Side-chain changes in a minibinder against a Streptomyces ABM domain-containing protein

Target sequence: MTSGFALVARFELRDEAGADAFDALVEQMLADVKVHEPGALAYIVHTVPDEPLTRIFYELYEDQAAFDRHQEQPHAQYFLTESEQHTCSLHVTFLRPDAGKTRW

Starting 94-residue binder: ESLKELLKKGMSVKANKVPVSADEPFKIYIVPVGKDGTKAVIYYELNGEPTMDLWKIEVKDDSIIATSPDGKLKLEITIEEKDGKLIVKKAKRL

The site comprised target helices and strands. The starting binder laid Met52, in its fourth strand, backbone to backbone with the target's Val92, while binder Val41, Tyr43 and Pro50 covered a hydrophobic patch of target Phe67, Leu80, Leu90 and Phe94. Around it, binder Lys14, Lys27 and Lys39 paired with target Glu72, Asp68 and Glu84, respectively. All structures and outcomes here were computed, and none was measured in an assay. Mutations always refer to the binder.

In round 1, P32L/G34N was predicted to be detrimental relative to the starting design. Pro32, in the second strand, had only grazed the target's Thr81, and the loop residue Gly34 had brushed Thr81 and Glu84. The variant could not be placed reliably, leaving the cause unclear.

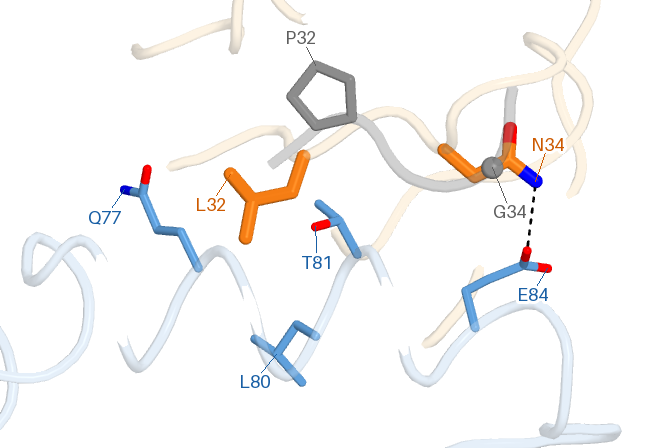
P32L/G34N near target Gln77, Leu80, Thr81 and Glu84, with old side chains gray, new ones orange and target residues blue. Here and below, any dashes link polar atoms that lie close in one sampled model; a bond that most other predictions lack is treated as absent in the text.

Round 2 tried P32M alone, and the predicted binding was far tighter. Met32 lay against the target's Gln77 and Leu80, probably because its long, flexible side chain could reach helical surface that proline could not. The pose shifted, bringing binder Ser12 to Gln77, Ile30 to Gln71 and Lys35 to Glu82, while Lys27 lost its salt bridge. This became the current lead.

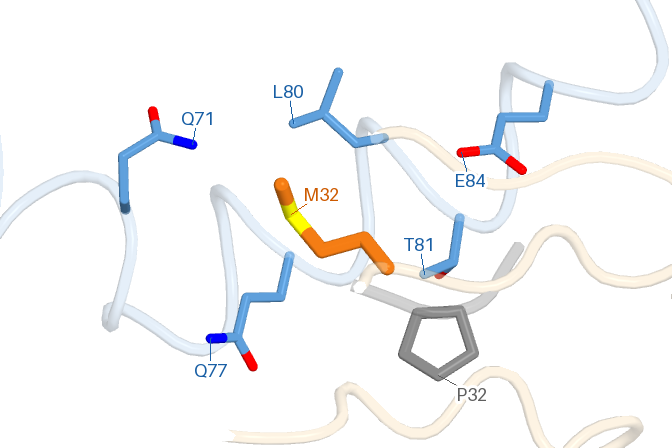
P32M with target Gln77, Leu80 and Thr81.

With V33F/L54G in round 3, expected binding fell sharply. Val33 had skimmed the target's Thr81, and Leu54, in the fourth strand, had rested on Ser89. No dependable pose emerged. Glycine may have loosened the strand, but the added bulk at position 33 could also have been responsible.

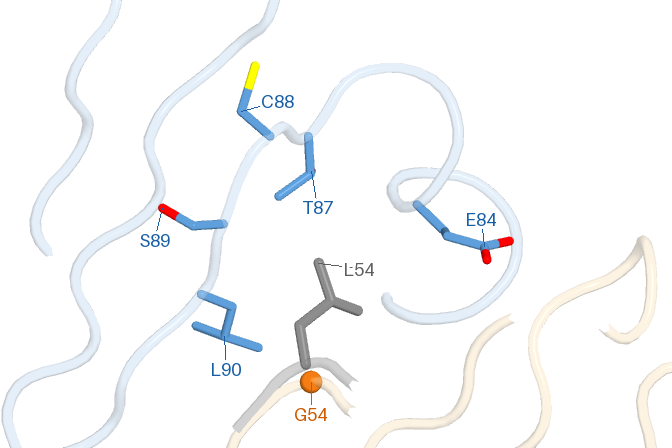
L54G beside target Thr87, Ser89 and Leu90.

Round 4's K35R/K39E/P50E was strongly detrimental in the model. Arg35 kept the salt bridge to the target's Glu82, and Glu50 still touched Phe94, though a charge suits an aromatic neighbour poorly. Glu39, in the third strand, paired with target Arg14 but lost lysine's hydrogen bond to the Thr87 backbone and put negative charge beside Glu84. The pose also moved, separating binder Ser12 from Gln77.

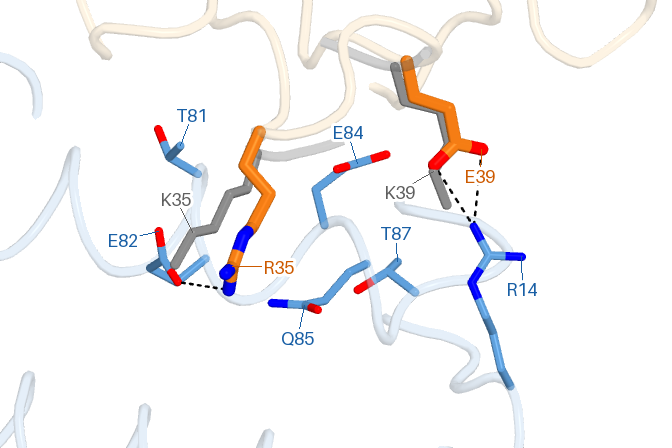
K39E and K35R with target Arg14, Glu82 and Glu84.

In round 5, P50T/L54Y came out as likely far looser than the current lead. Thr50 kept proline's contact with the target's Phe94, and Tyr54 spread from Ser89 onto Glu84, Thr87 and Leu90. However, binder Ser12 lost contact with Gln77, and Tyr43 lost a hydrogen bond to Gln64, so the larger ring may have disturbed the fit elsewhere.

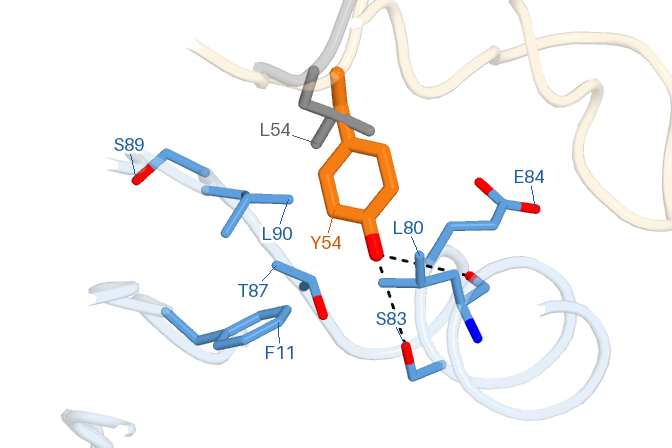
L54Y among target Glu84, Thr87, Ser89 and Leu90.

Making M32F/A40N in round 6 lowered predicted binding steeply, and the complex became uncertain. A rigid ring might fit the target's Gln77 and Leu80 less readily than methionine. Ala40 had no consistent target contact, but asparagine could have unsettled the third strand.

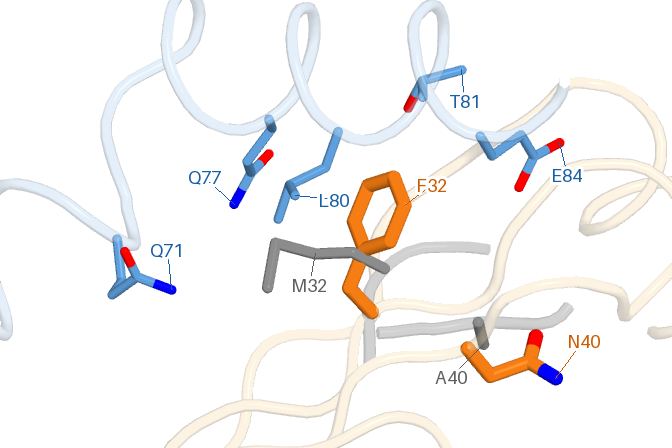
M32F/A40N with target Gln77, Leu80 and Thr81.

L54V, in round 7, was computed to be highly detrimental by itself. Leucine had rested on the target's Ser89, whereas the valine variant had no reliable placement. Since valine is also hydrophobic and favors strands, leucine's particular length and shape probably mattered.

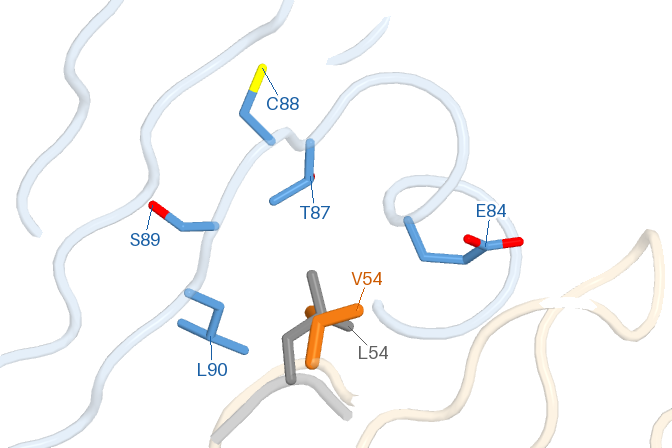
L54V near target Thr87, Ser89 and Leu90.

Round 8 combined K39R/Y43F/P50M, giving a binder predicted to be tighter. Arg39 formed a salt bridge with the target's Glu84 and hydrogen bonds to the backbone of Glu84, Thr87 and Cys88, as its broad guanidinium group allows, despite nearby Arg14. Phe43 gave up tyrosine's hydrogen bonds to Gln64 and Asp68 and sat against Phe67 and Phe94. Met50 reached the target's Phe5 as well as Phe94. The contributions could not be separated, and all three mutations entered the current lead.

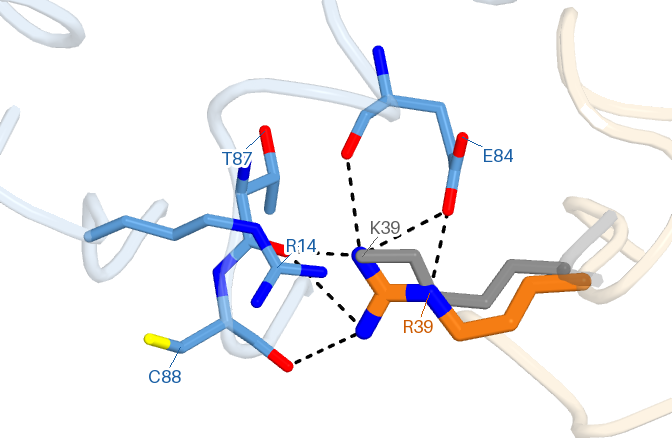
K39R with target Arg14, Glu84, Thr87 and Cys88.

With D36L/R39L in round 9, modelled binding went down. Leu36 removed a loop charge close to the target's like-charged Glu84, but only grazed Gln85. Leu39 could make neither arginine's salt bridge nor its hydrogen bonds to the target backbone, which probably outweighed any relief from repulsion.

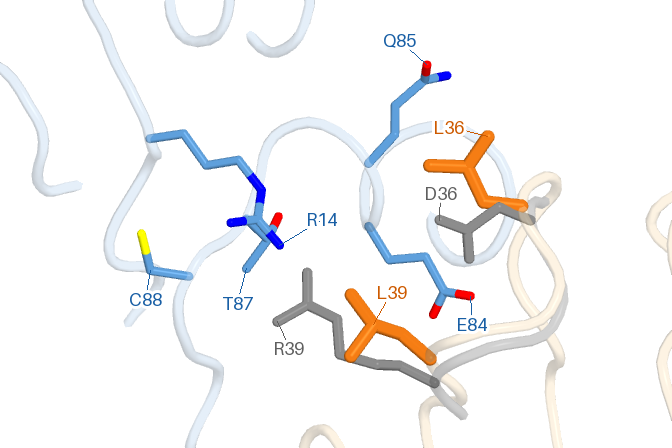
R39L and D36L near target Arg14, Glu84 and Gln85.

Round 10's I30H/V33M, both in the second strand, was predicted to be beneficial. His30 settled against the target's Gln71, a polar neighbour that isoleucine had by then only brushed. The Met33 backbone hydrogen-bonded to Thr81, and binder Leu54 gained a backbone bond with Leu90, although Met32 left Gln77. Better backbone alignment may explain the gain, and the pair was carried forward.

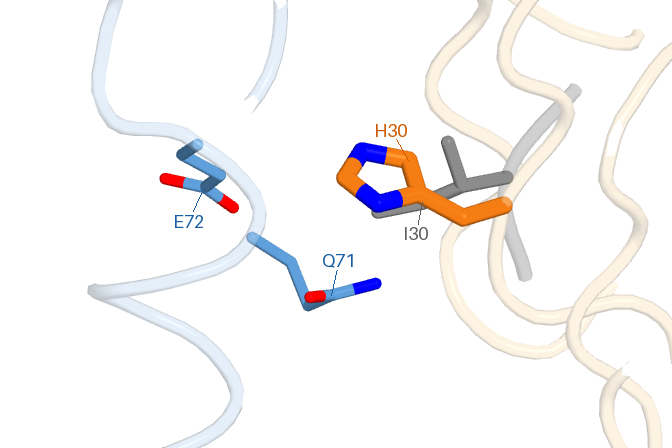
I30H beside target Gln71 and Glu72.

In round 11, K35S/D53S was expected to bind far more loosely than the current lead. Ser35 kept a backbone bond to the target's Thr81 and added hydrogen bonds to Glu84, but lost lysine's salt bridge to Glu82 and its packing against Thr81 and Glu82. That seemed the likelier cause, since position 53 remained marginal to target Leu90 and His91.

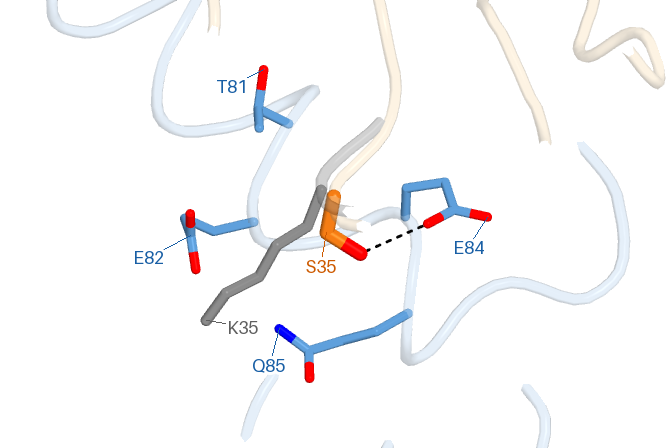
K35S with target Thr81, Glu82 and Glu84.

M32A/M52L reduced computed binding greatly in round 12. Leu52 preserved methionine's contacts with the target's Val92 and Phe94 and added Leu90. Ala32, however, scarcely reached Leu80, and binder residues 33 and 35 lost their backbone bonds to Thr81. This suggested that the shorter side chain had weakened the hold on the helix.

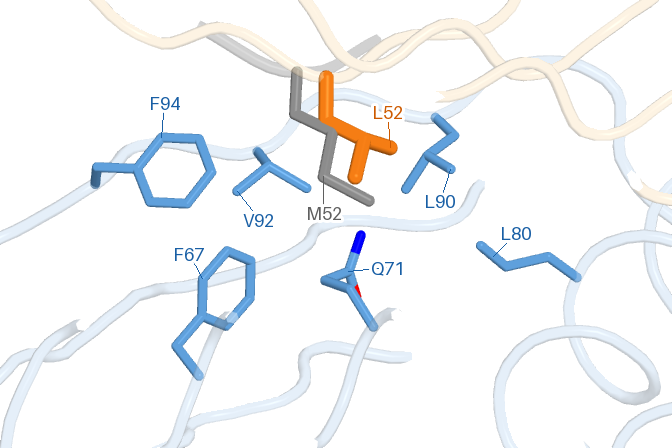
M52L among target Leu90, Val92 and Phe94.

Round 13's R39K/F43L/M52I was very detrimental in the prediction, and its pose was unresolved. It changed the binder residues facing target Glu84, Phe67 and Val92 at once, removing a guanidinium group and an aromatic ring and adding a branch near the backbone. No single mutation could be blamed.

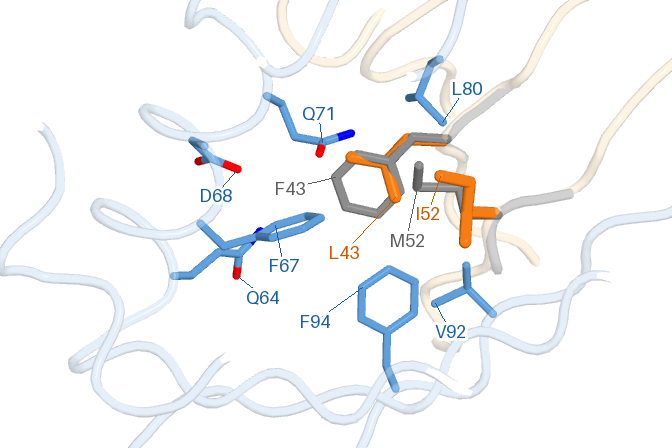
M52I and F43L laid onto the earlier design's pose, near target Phe67, Val92 and Phe94.

Round 14 introduced M32R/K35E/F43L, with much looser binding predicted. Arg32 traded contact with the target's Leu80 for hydrogen bonds to Gln77 and Thr81. Glu35 lost the Glu82 salt bridge, bringing negative charge to an acidic stretch. Leu43 still met Phe67 and Phe94, so the contacts pointed more toward the other two mutations.

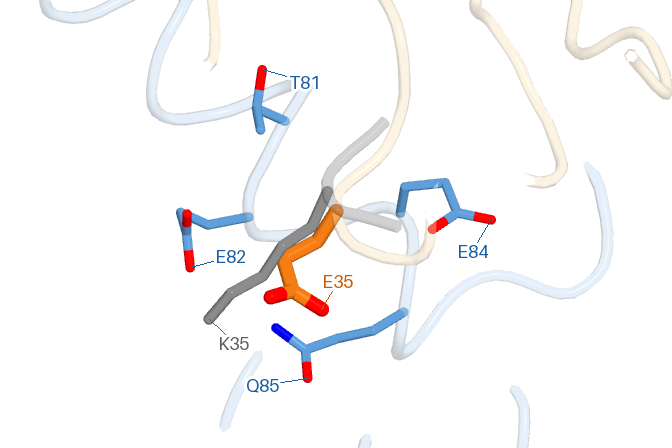
K35E near target Thr81, Glu82 and Glu84.

With G34L/L54F in round 15, expected binding dropped heavily. Leu34 pressed against the target's Thr81 and Glu84, which glycine had only skimmed, and Phe54 covered Glu84, Thr87 and Leu90. Yet the backbone bonds from binder position 54 to Leu90, and from 33 and 35 to Thr81, disappeared. The extra bulk may have held the backbones apart.

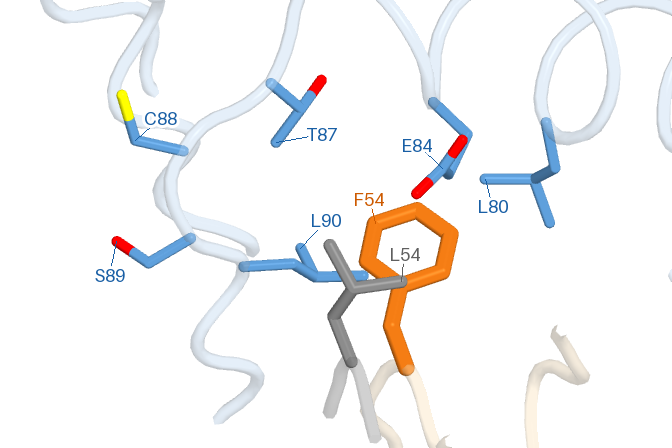
L54F with target Glu84, Thr87 and Leu90.

In round 16, M11R/K14Y was modelled as beneficial. Tyr14, in the first strand, exchanged lysine's salt bridge with the target's Glu72 for a hydrogen bond to Gln77. Binder Met32 regained Gln77, while His30 left Gln71 and Met33 lost its bond to Thr81. Loop position 11 made no lasting target contact before or after. These exchanges did not clearly explain the gain, but both mutations joined the current lead.

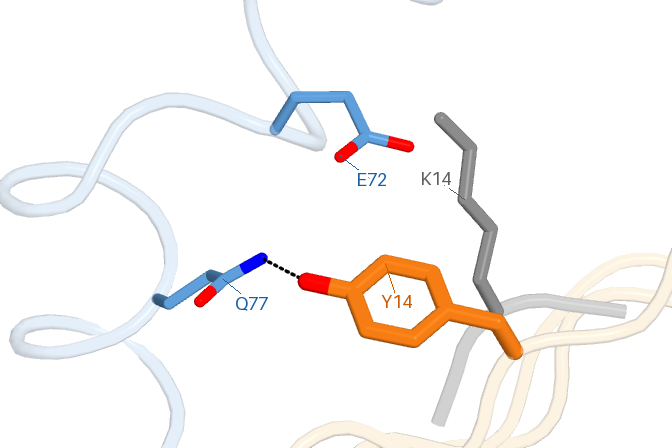
K14Y with target Glu72 and Gln77.

Round 17's G34N/F43Y was likely to bind more loosely, according to the model. Asn34 hydrogen-bonded to the target's Glu84, and Tyr43 bonded to Gln64 while retaining Phe67 and Phe94, but binder Lys35 lost its packing against Glu82. As every replacement of Gly34 came in a poorer variant, the loop may need glycine's flexibility.

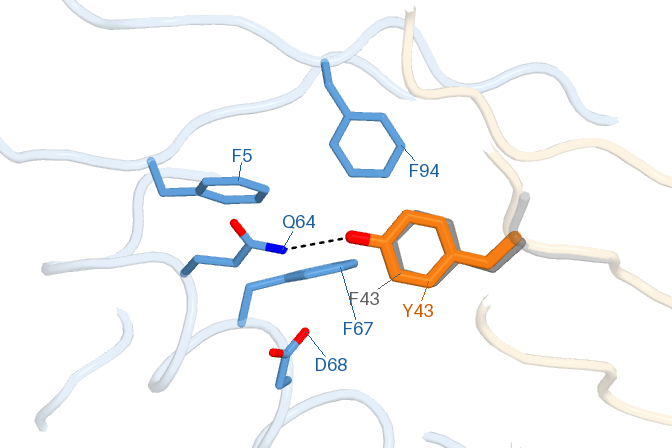
F43Y among target Gln64, Phe67 and Phe94.

Making V41A/M50Q in round 18 lowered predicted binding. Ala41, in the third strand, hardly reached the target's Leu90, where valine had sat, and the polar Gln50 kept Phe94 but lost Phe5. Both mutations thinned the hydrophobic contact, a plausible reason for the decline.

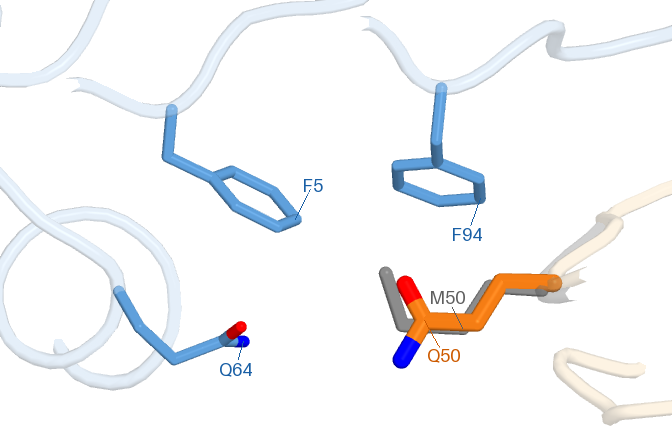
M50Q beside target Phe5 and Phe94.

In round 19, Y14K/M33V was predicted to be detrimental. Lys14 recovered the salt bridge to the target's Glu72 at the expense of the Gln77 hydrogen bond, and binder Arg11 paired with Glu82. Position 33 only grazed Thr81 either way. Binder Met32 lost Gln77 and Leu54 lost its backbone bond to Leu90, losses that the added salt bridges apparently did not offset.

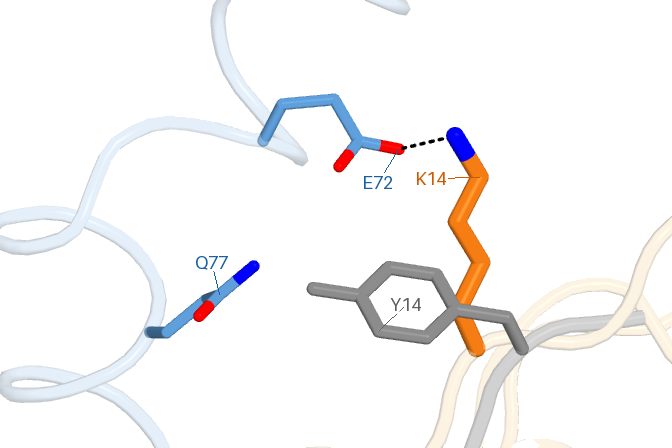
Y14K with target Glu72 and Gln77.

The best design overall came from round 16 and carried M11R/K14Y/I30H/P32M/V33M/K39R/Y43F/P50M. It was predicted to bind far better than the starting design, with a confidently modelled interface.

Final binder: ESLKELLKKGRSVYANKVPVSADEPFKIYHVMMGKDGTRAVIFYELNGEMTMDLWKIEVKDDSIIATSPDGKLKLEITIEEKDGKLIVKKAKRL

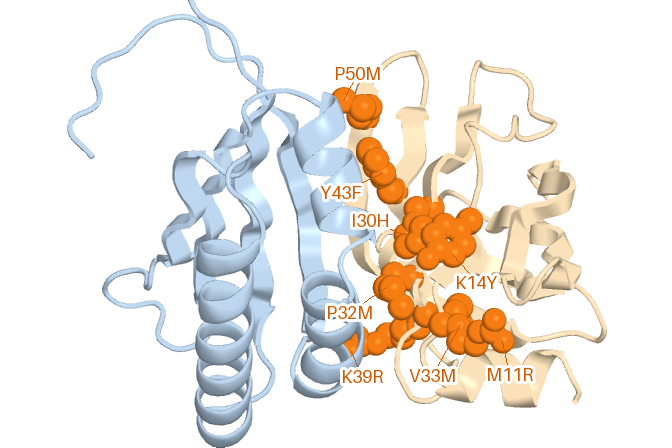
The final complex, with the target pale blue, the binder pale orange and side chains that differ from the start as orange spheres.

Against this target, the predictions favored methionine at binder position 32, reaching the target's Gln77 and Leu80, and leucine at 54, beside Thr87. These were the only choices tested through single mutations, so the remaining preferences are less certain. Backbone pairing of binder Met52 and Leu54 with target Val92 and Leu90 held the strand edge. Next to it, the favored designs covered the hydrophobic patch with Val41 on the target's Leu90, Phe43 on Phe67 and Phe94, and Met50 on Phe5 and Phe94.

At the polar rim, the predictions favored binder Arg39 for the target's Glu84 and nearby backbone, Lys35 for Glu82, and hydrogen-bonding side chains, Ser12 and Tyr14, for Gln77. They argued against acidic residues at binder positions 35 and 39, polar ones at 50, shortening 32 or 41, replacing Gly34, and making Leu54 either smaller or aromatic. Added side-chain contacts were a poor guide when they came at the cost of backbone hydrogen bonds.